Researcher: The target is a RidA family protein from Actinomycetes.

Target sequence: MRGVSTVVCREQRRRYQAPGERPVERDVIFTPDAPWSPGGSSQAIAHNGLLYVSGQLPIDPATGQMLPRPLNPLFGGGDQAVSAQTRQCLNNVNAICQAAGADLSNAIKLTIYTPMLIEFAGVIDRVYRESFAYDPPARSMIGVNVLQGNALVQIDAIVALN

Starting nanobody, numbered sequentially: QVQLVESGGGLVQAGGSLRLSCAASGRTDSIFNMGWFRQAPGKERDIVAAINFNLDIKYYADSVKGRFTISRDNAKNTVYLQMNSLKPEDTAVYYCNALRWEDDDDEVYDSWGQGTQVTVSS

Modeller: Every structure and outcome here reflects a computed prediction of the interface, not a laboratory measurement.

Researcher: What happens when the binder's lysine 58 goes to arginine, leucine 99 to lysine and valine 108 to isoleucine?

Modeller: Predicted binding is about unchanged, so the parent sequence stays. In CDR2, Arg58 makes a backbone hydrogen bond to target Ser105. In CDR3, Lys99 extends leucine's packing on target Tyr134 to Ala133, and Ile108 settles against target Arg129. These added contacts bring no net benefit.

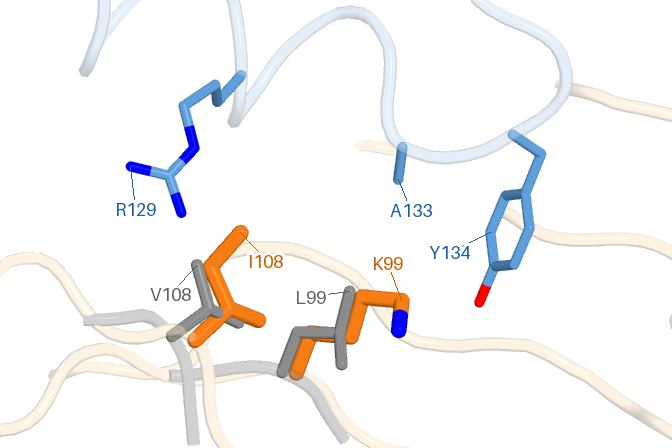
Leucine 99 to lysine and valine 108 to isoleucine near target Arg129, Ala133 and Tyr134, with old side chains gray, new ones orange and the target blue. These views use one predicted model apiece and draw its polar contacts as dashes; some don't hold up in repeat predictions, and the text doesn't count them.

Researcher: And methionine 34 to valine, asparagine 54 to tryptophan and isoleucine 57 to threonine?

Modeller: This mutant is predicted to bind much more weakly and is dropped. It has no reliable placement on the target. Previously, Ile57 lay against target Leu104 and Ser105, Asn54 grazed target Arg87 and Ser131, and Met34 in CDR1 made no consistent contact.

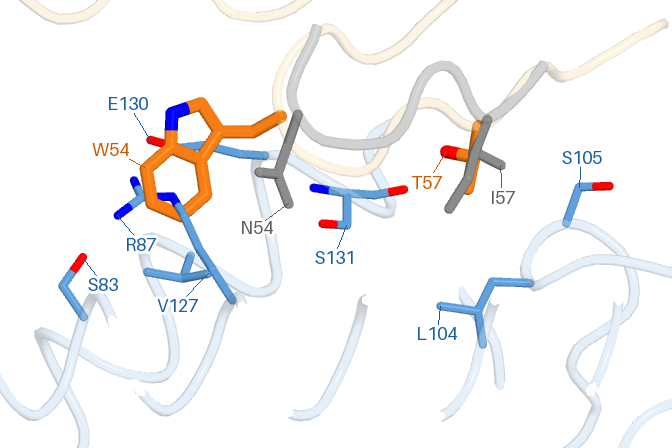
Asparagine 54 to tryptophan and isoleucine 57 to threonine, overlaid on the parent's pose near target Arg87 and Leu104.

Researcher: What about just asparagine 54 to tryptophan and isoleucine 57 to threonine?

Modeller: It is predicted to bind more weakly, so neither is kept. Trp54 spreads over the target's helices, including Arg87, Leu90 and Val127, and Thr57 shifts to target Asp103 and Leu104, but binder Leu99 leaves target Tyr134. The previous mutant differed only by Val34 and fared worse still, suggesting that Met34 supports the nanobody's own structure.

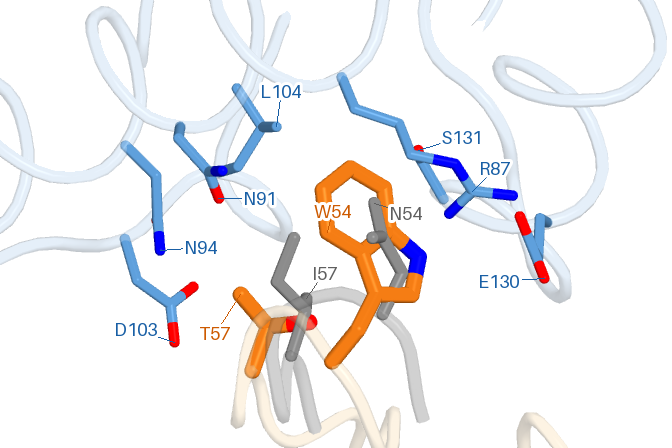
Isoleucine 57 to threonine and asparagine 54 to tryptophan, with target Arg87, Asn91, Asp103 and Leu104.

Researcher: Suppose we change leucine 55 to histidine, lysine 58 to asparagine and tryptophan 101 to valine.

Modeller: The prediction is much weaker binding, with no dependable pose, and the parent sequence stands. Leu55 rested on target Leu90 and Asn91, while Trp101 covered target Arg126 and Glu130 and hydrogen-bonded to the latter. Lys58 hardly reached the target. A more polar residue at 55 or a much smaller one at 101 could each be costly.

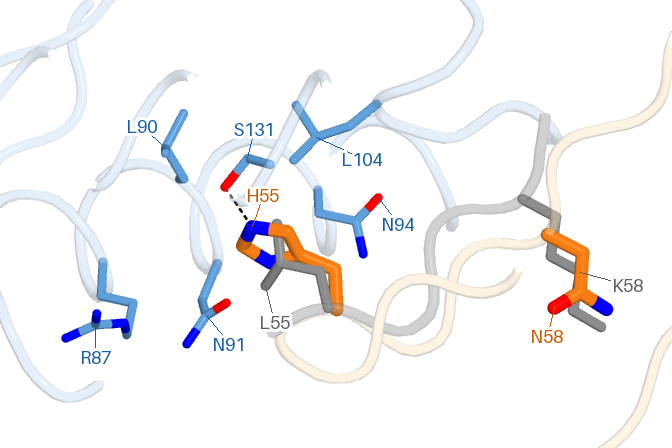
Leucine 55 to histidine and lysine 58 to asparagine, with target Leu90, Asn91 and Leu104.

Researcher: How does isoleucine 57 to threonine do with valine 108 to isoleucine?

Modeller: This one is predicted to bind more tightly and becomes the parent sequence. Thr57 trades target Ser105 for Asp103 while keeping Leu104, and a small polar side chain may suit that partly charged spot. Ile108, like valine, only brushes target Arg129. Binder Leu55 gains a backbone hydrogen bond to target Asn94, and Asn54 takes over from Trp101 in bonding to target Glu130. Neither replacement is tested alone.

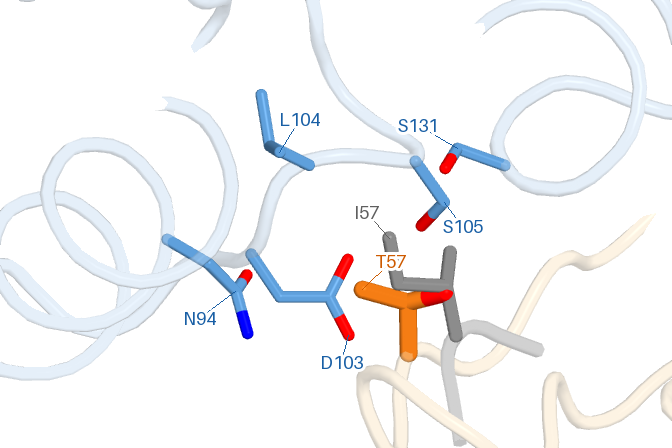
Isoleucine 57 to threonine beside target Asp103, Leu104 and Ser105.

Researcher: What of phenylalanine 32 to valine and alanine 50 to glycine?

Modeller: Much weaker binding is predicted, without a trustworthy pose, so both are discarded. Phe32 in CDR1 lay on target Glu130, and Ala50 in CDR2 on target Tyr134. Both replacements remove nonpolar surface, which probably leaves gaps.

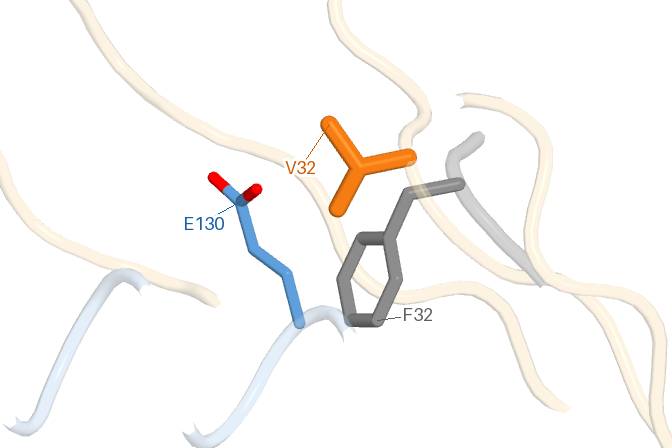
Phenylalanine 32 to valine beside target Glu130.

Researcher: And asparagine 52 to valine with leucine 99 to lysine?

Modeller: It is predicted to bind about as well as the parent sequence, which stays. Val52 gives up a hydrogen bond to the backbone of target Glu130 and instead touches target Ser131 and Tyr134. Lys99 sits more fully on target Ala133 and Tyr134, but framework Phe37 loses that tyrosine. Gains and losses seem to cancel.

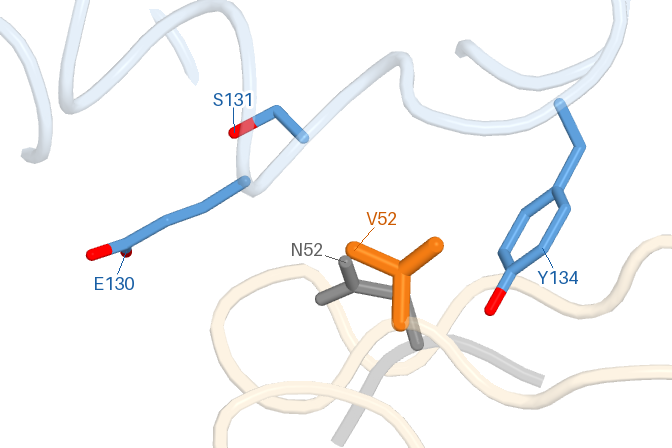
Asparagine 52 to valine, with target Glu130, Ser131 and Tyr134.

Researcher: What follows from phenylalanine 53 to leucine and asparagine 54 to tryptophan?

Modeller: The mutant is predicted to bind more weakly and is set aside. Neither residue at 53 makes steady contact. Trp54 exchanges asparagine's hydrogen bond to target Glu130 for packing on target Arg87, Leu90, Asn91 and Val127. That exchange may not pay here, or Phe53 may help shape CDR2.

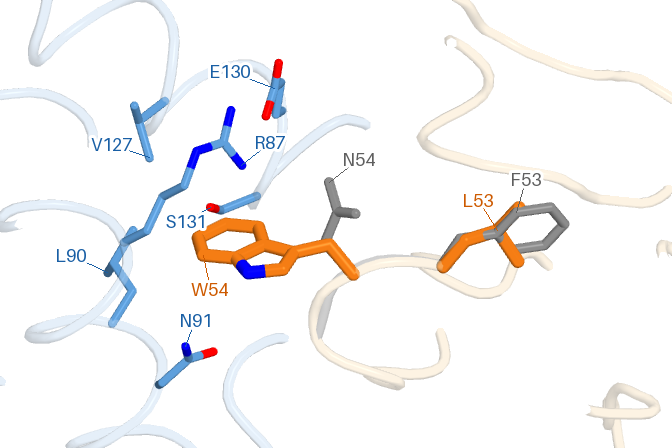
Asparagine 54 to tryptophan and phenylalanine 53 to leucine, with target Arg87, Leu90, Val127 and Glu130.

Researcher: Now take asparagine 54 to tryptophan, lysine 58 to arginine and leucine 99 to lysine.

Modeller: Together they are predicted to bind more tightly, and all three enter the parent sequence. Trp54 covers the same helical patch, but now binder Trp101 restores a hydrogen bond to target Glu130, and Leu55 adds packing on target Asn94 and Leu104. Arg58 keeps lysine's backbone bonds to target Asp103 and Ser105, while Lys99 lies along target Ala133 and Tyr134. Given the earlier results, Trp54's value appears to depend on the accompanying residues.

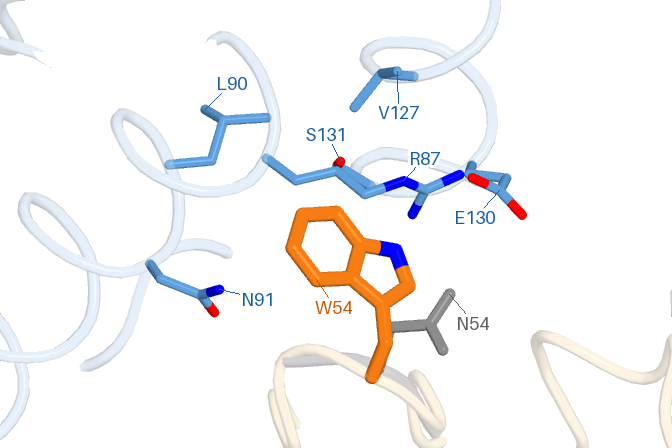
Asparagine 54 to tryptophan, with target Arg87, Leu90, Asn91 and Val127.

Researcher: How about phenylalanine 32 to leucine, leucine 55 to phenylalanine and threonine 57 to serine?

Modeller: Predicted binding is much weaker, no convincing pose emerges, and none is kept. Leu55 was nestled among target Leu90, Asn91, Asn94, Leu104 and Ser131, where a rigid ring may not fit. The other replacements trim side chains that touched target Glu130, Asp103 and Leu104, so the cause is unresolved.

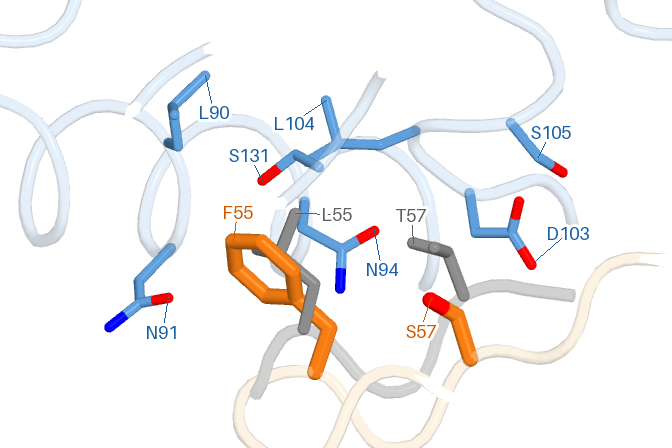
Leucine 55 to phenylalanine and threonine 57 to serine, with target Leu90, Asn94, Asp103 and Leu104.

Researcher: And threonine 57 to glutamine with tyrosine 59 to valine?

Modeller: This pair is also predicted to bind much more weakly, with no credible placement, and is dropped. Tyr59 leaned on the target's Tyr134 and Asp135 loop and hydrogen-bonded to the aspartate. Valine offers neither ring nor hydroxyl, and glutamine may be too long for threonine's place by target Asp103 and Leu104.

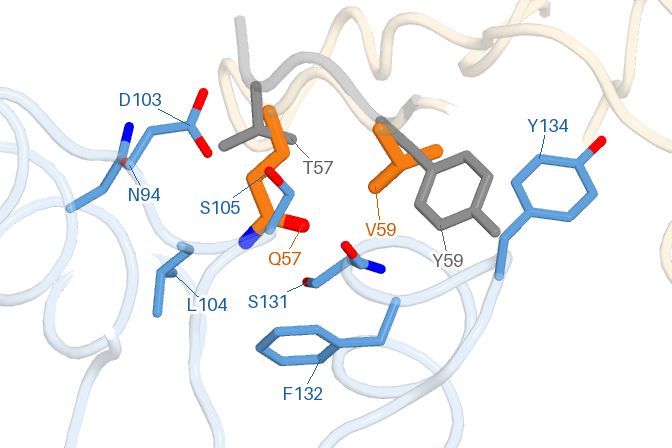
Threonine 57 to glutamine and tyrosine 59 to valine, overlaid on the parent's pose near target Leu104 and Tyr134.

Researcher: What do arginine 58 to tyrosine and tryptophan 101 to lysine do?

Modeller: The mutant is predicted to bind more weakly, so the parent sequence remains. Tyr58 preserves the backbone bonds, which need no particular side chain. Lys101 loses the hydrogen bond to target Glu130 and puts positive charge near target Arg126, making repulsion a plausible cause. Binder Asp106 also loses a salt bridge to target Arg129.

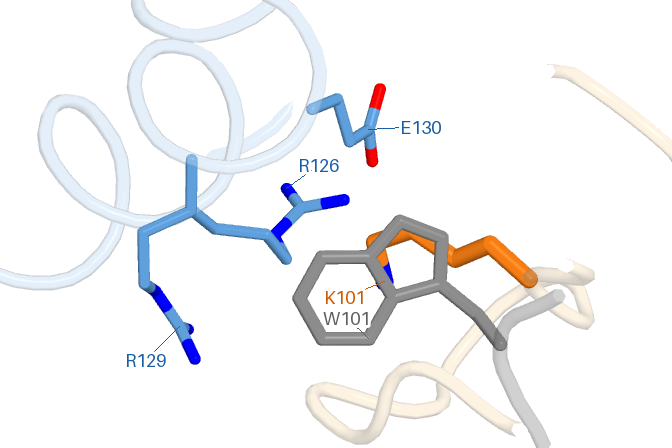
Tryptophan 101 to lysine, with target Arg126, Arg129 and Glu130.

Researcher: What if phenylalanine 32 goes to arginine and leucine 55 to aspartate?

Modeller: It is predicted to bind much more weakly and has no reliable pose, so neither carries forward. Aspartate would bring charge into leucine's niche by target Leu90 and Leu104, where shedding water is probably costly. Arg32 might seem a partner for target Glu130, but it removes the ring that rested there.

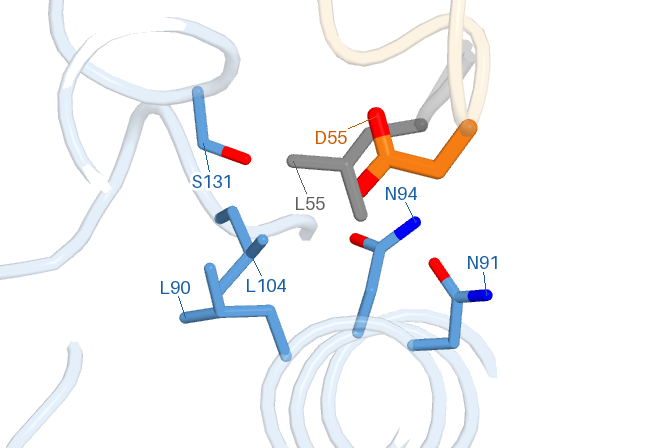
Leucine 55 to aspartate among target Leu90, Asn94 and Leu104.

Researcher: And tryptophan 54 to leucine with tryptophan 101 to methionine?

Modeller: Predicted binding is essentially the same, and the parent sequence keeps both tryptophans. Leu54 covers less, touching target Arg87 and Glu130. Met101 still lies on target Arg126 and Glu130, without the hydrogen bond. New bonds form from binder Asn52 and Glu102 to target Ser131 and Arg126, perhaps compensating. Neither indole ring seems essential.

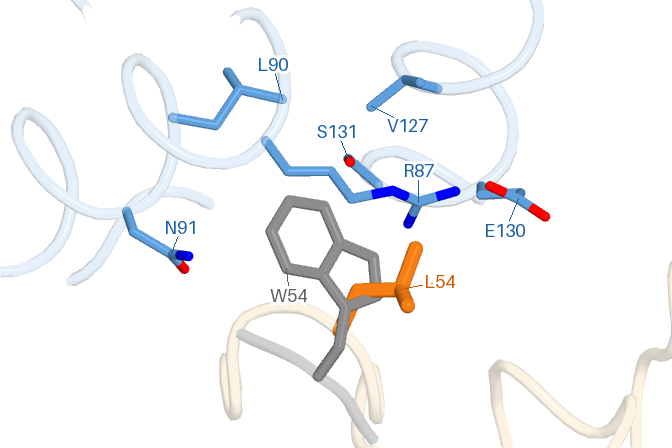
Tryptophan 54 to leucine, with target Arg87, Leu90 and Glu130.

Researcher: Consider tyrosine 59 to phenylalanine, asparagine 97 to arginine and aspartate 105 to glutamine.

Modeller: These are predicted to bind much more weakly, with no settled pose, and are discarded. Phe59 lacks the hydroxyl for bonding to target Asp135. Asn97 only skimmed target Tyr134, but a long, charged arginine could crowd it. Binder Asp105 had no lasting contact. The effects cannot be separated.

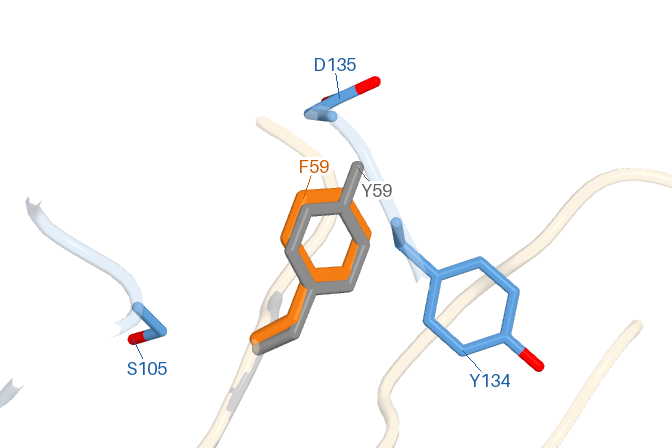
Tyrosine 59 to phenylalanine, overlaid on the parent's pose near target Tyr134 and Asp135.

Researcher: What about asparagine 33 to alanine and asparagine 52 to valine?

Modeller: This mutant is predicted to bind more tightly and becomes the parent sequence. Ala33 in CDR1 packs against target Tyr134, which asparagine barely reached, and binder Gly35 gains a backbone hydrogen bond to it. Val52 swaps its predecessor's bond to target Glu130 for contact with target Ser131. Compact nonpolar residues may let the tyrosine seat better, though Val52 brought no gain in its earlier pairing.

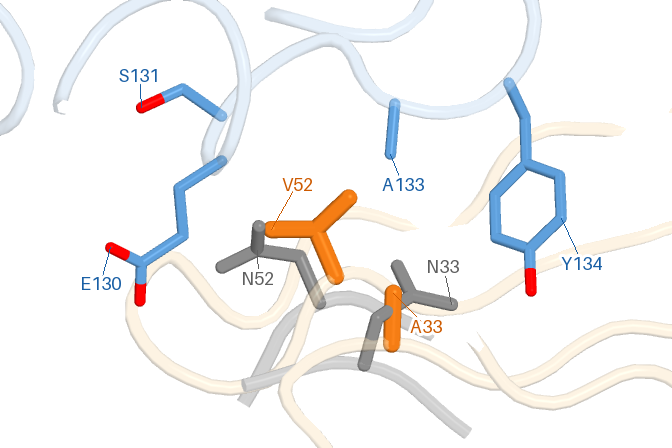
Asparagine 52 to valine and asparagine 33 to alanine, with target Glu130, Ser131, Ala133 and Tyr134.

Researcher: And arginine 100 to tyrosine with glutamate 102 to leucine?

Modeller: No real change in binding is predicted, so the parent sequence stays. Neither CDR3 position steadily touches the target before or after, although neighbouring Trp101 loses its packing on target Glu130.

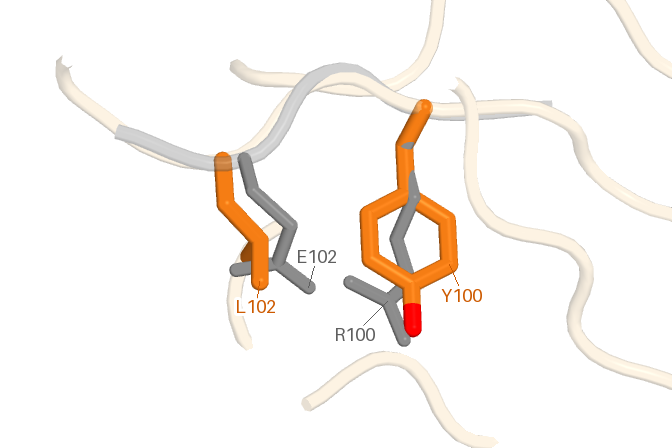
Arginine 100 to tyrosine and glutamate 102 to leucine, with no target residue close enough to draw.

Researcher: Which design is best overall?

Modeller: The one carrying Ala33, Val52, Trp54, Thr57, Arg58, Lys99 and Ile108. It is predicted to bind much more tightly than the start, with a confidently modelled interface.

Its sequence is: QVQLVESGGGLVQAGGSLRLSCAASGRTDSIFAMGWFRQAPGKERDIVAAIVFWLDTRYYADSVKGRFTISRDNAKNTVYLQMNSLKPEDTAVYYCNAKRWEDDDDEIYDSWGQGTQVTVSS

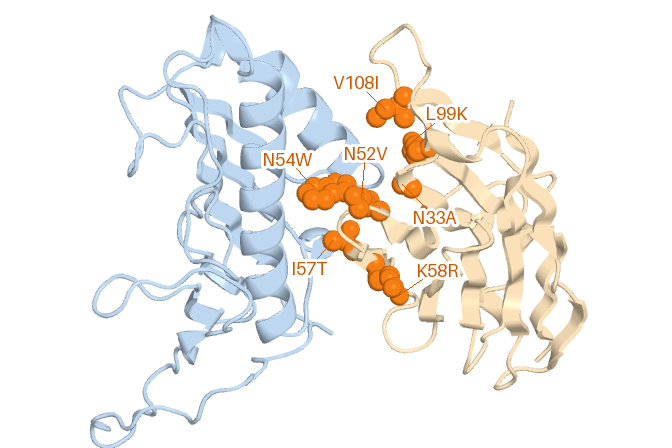
The final complex, with the target pale blue, the binder pale orange and side chains that differ from the start as orange spheres.

Researcher: What does this target want from a binder?

Modeller: The predictions favor enclosing target Tyr134 with small Ala33 and Ala50, hydrophobic Phe37 and Ile47, Lys99's long chain, and hydrogen bonds from Gly35 and Asn97. Alongside, Tyr59 offers a hydroxyl to target Asp135.

On the target's helices, they favor leucine at 55 by Leu90 and Asn94, compact valine at 52 by Ser131, and Phe32's ring on Glu130. Large, uncharged side chains suit 54 and 101, and acidic Asp106 complements target Arg126. Thr57 and the backbone of 58 hold the stretch around target Asp103.

They disfavor positive charge at 101, polar or aromatic residues at 55, valine at 34, and replacing Phe32 or Tyr59. Most of these warnings come from combined replacements, so each is an inference.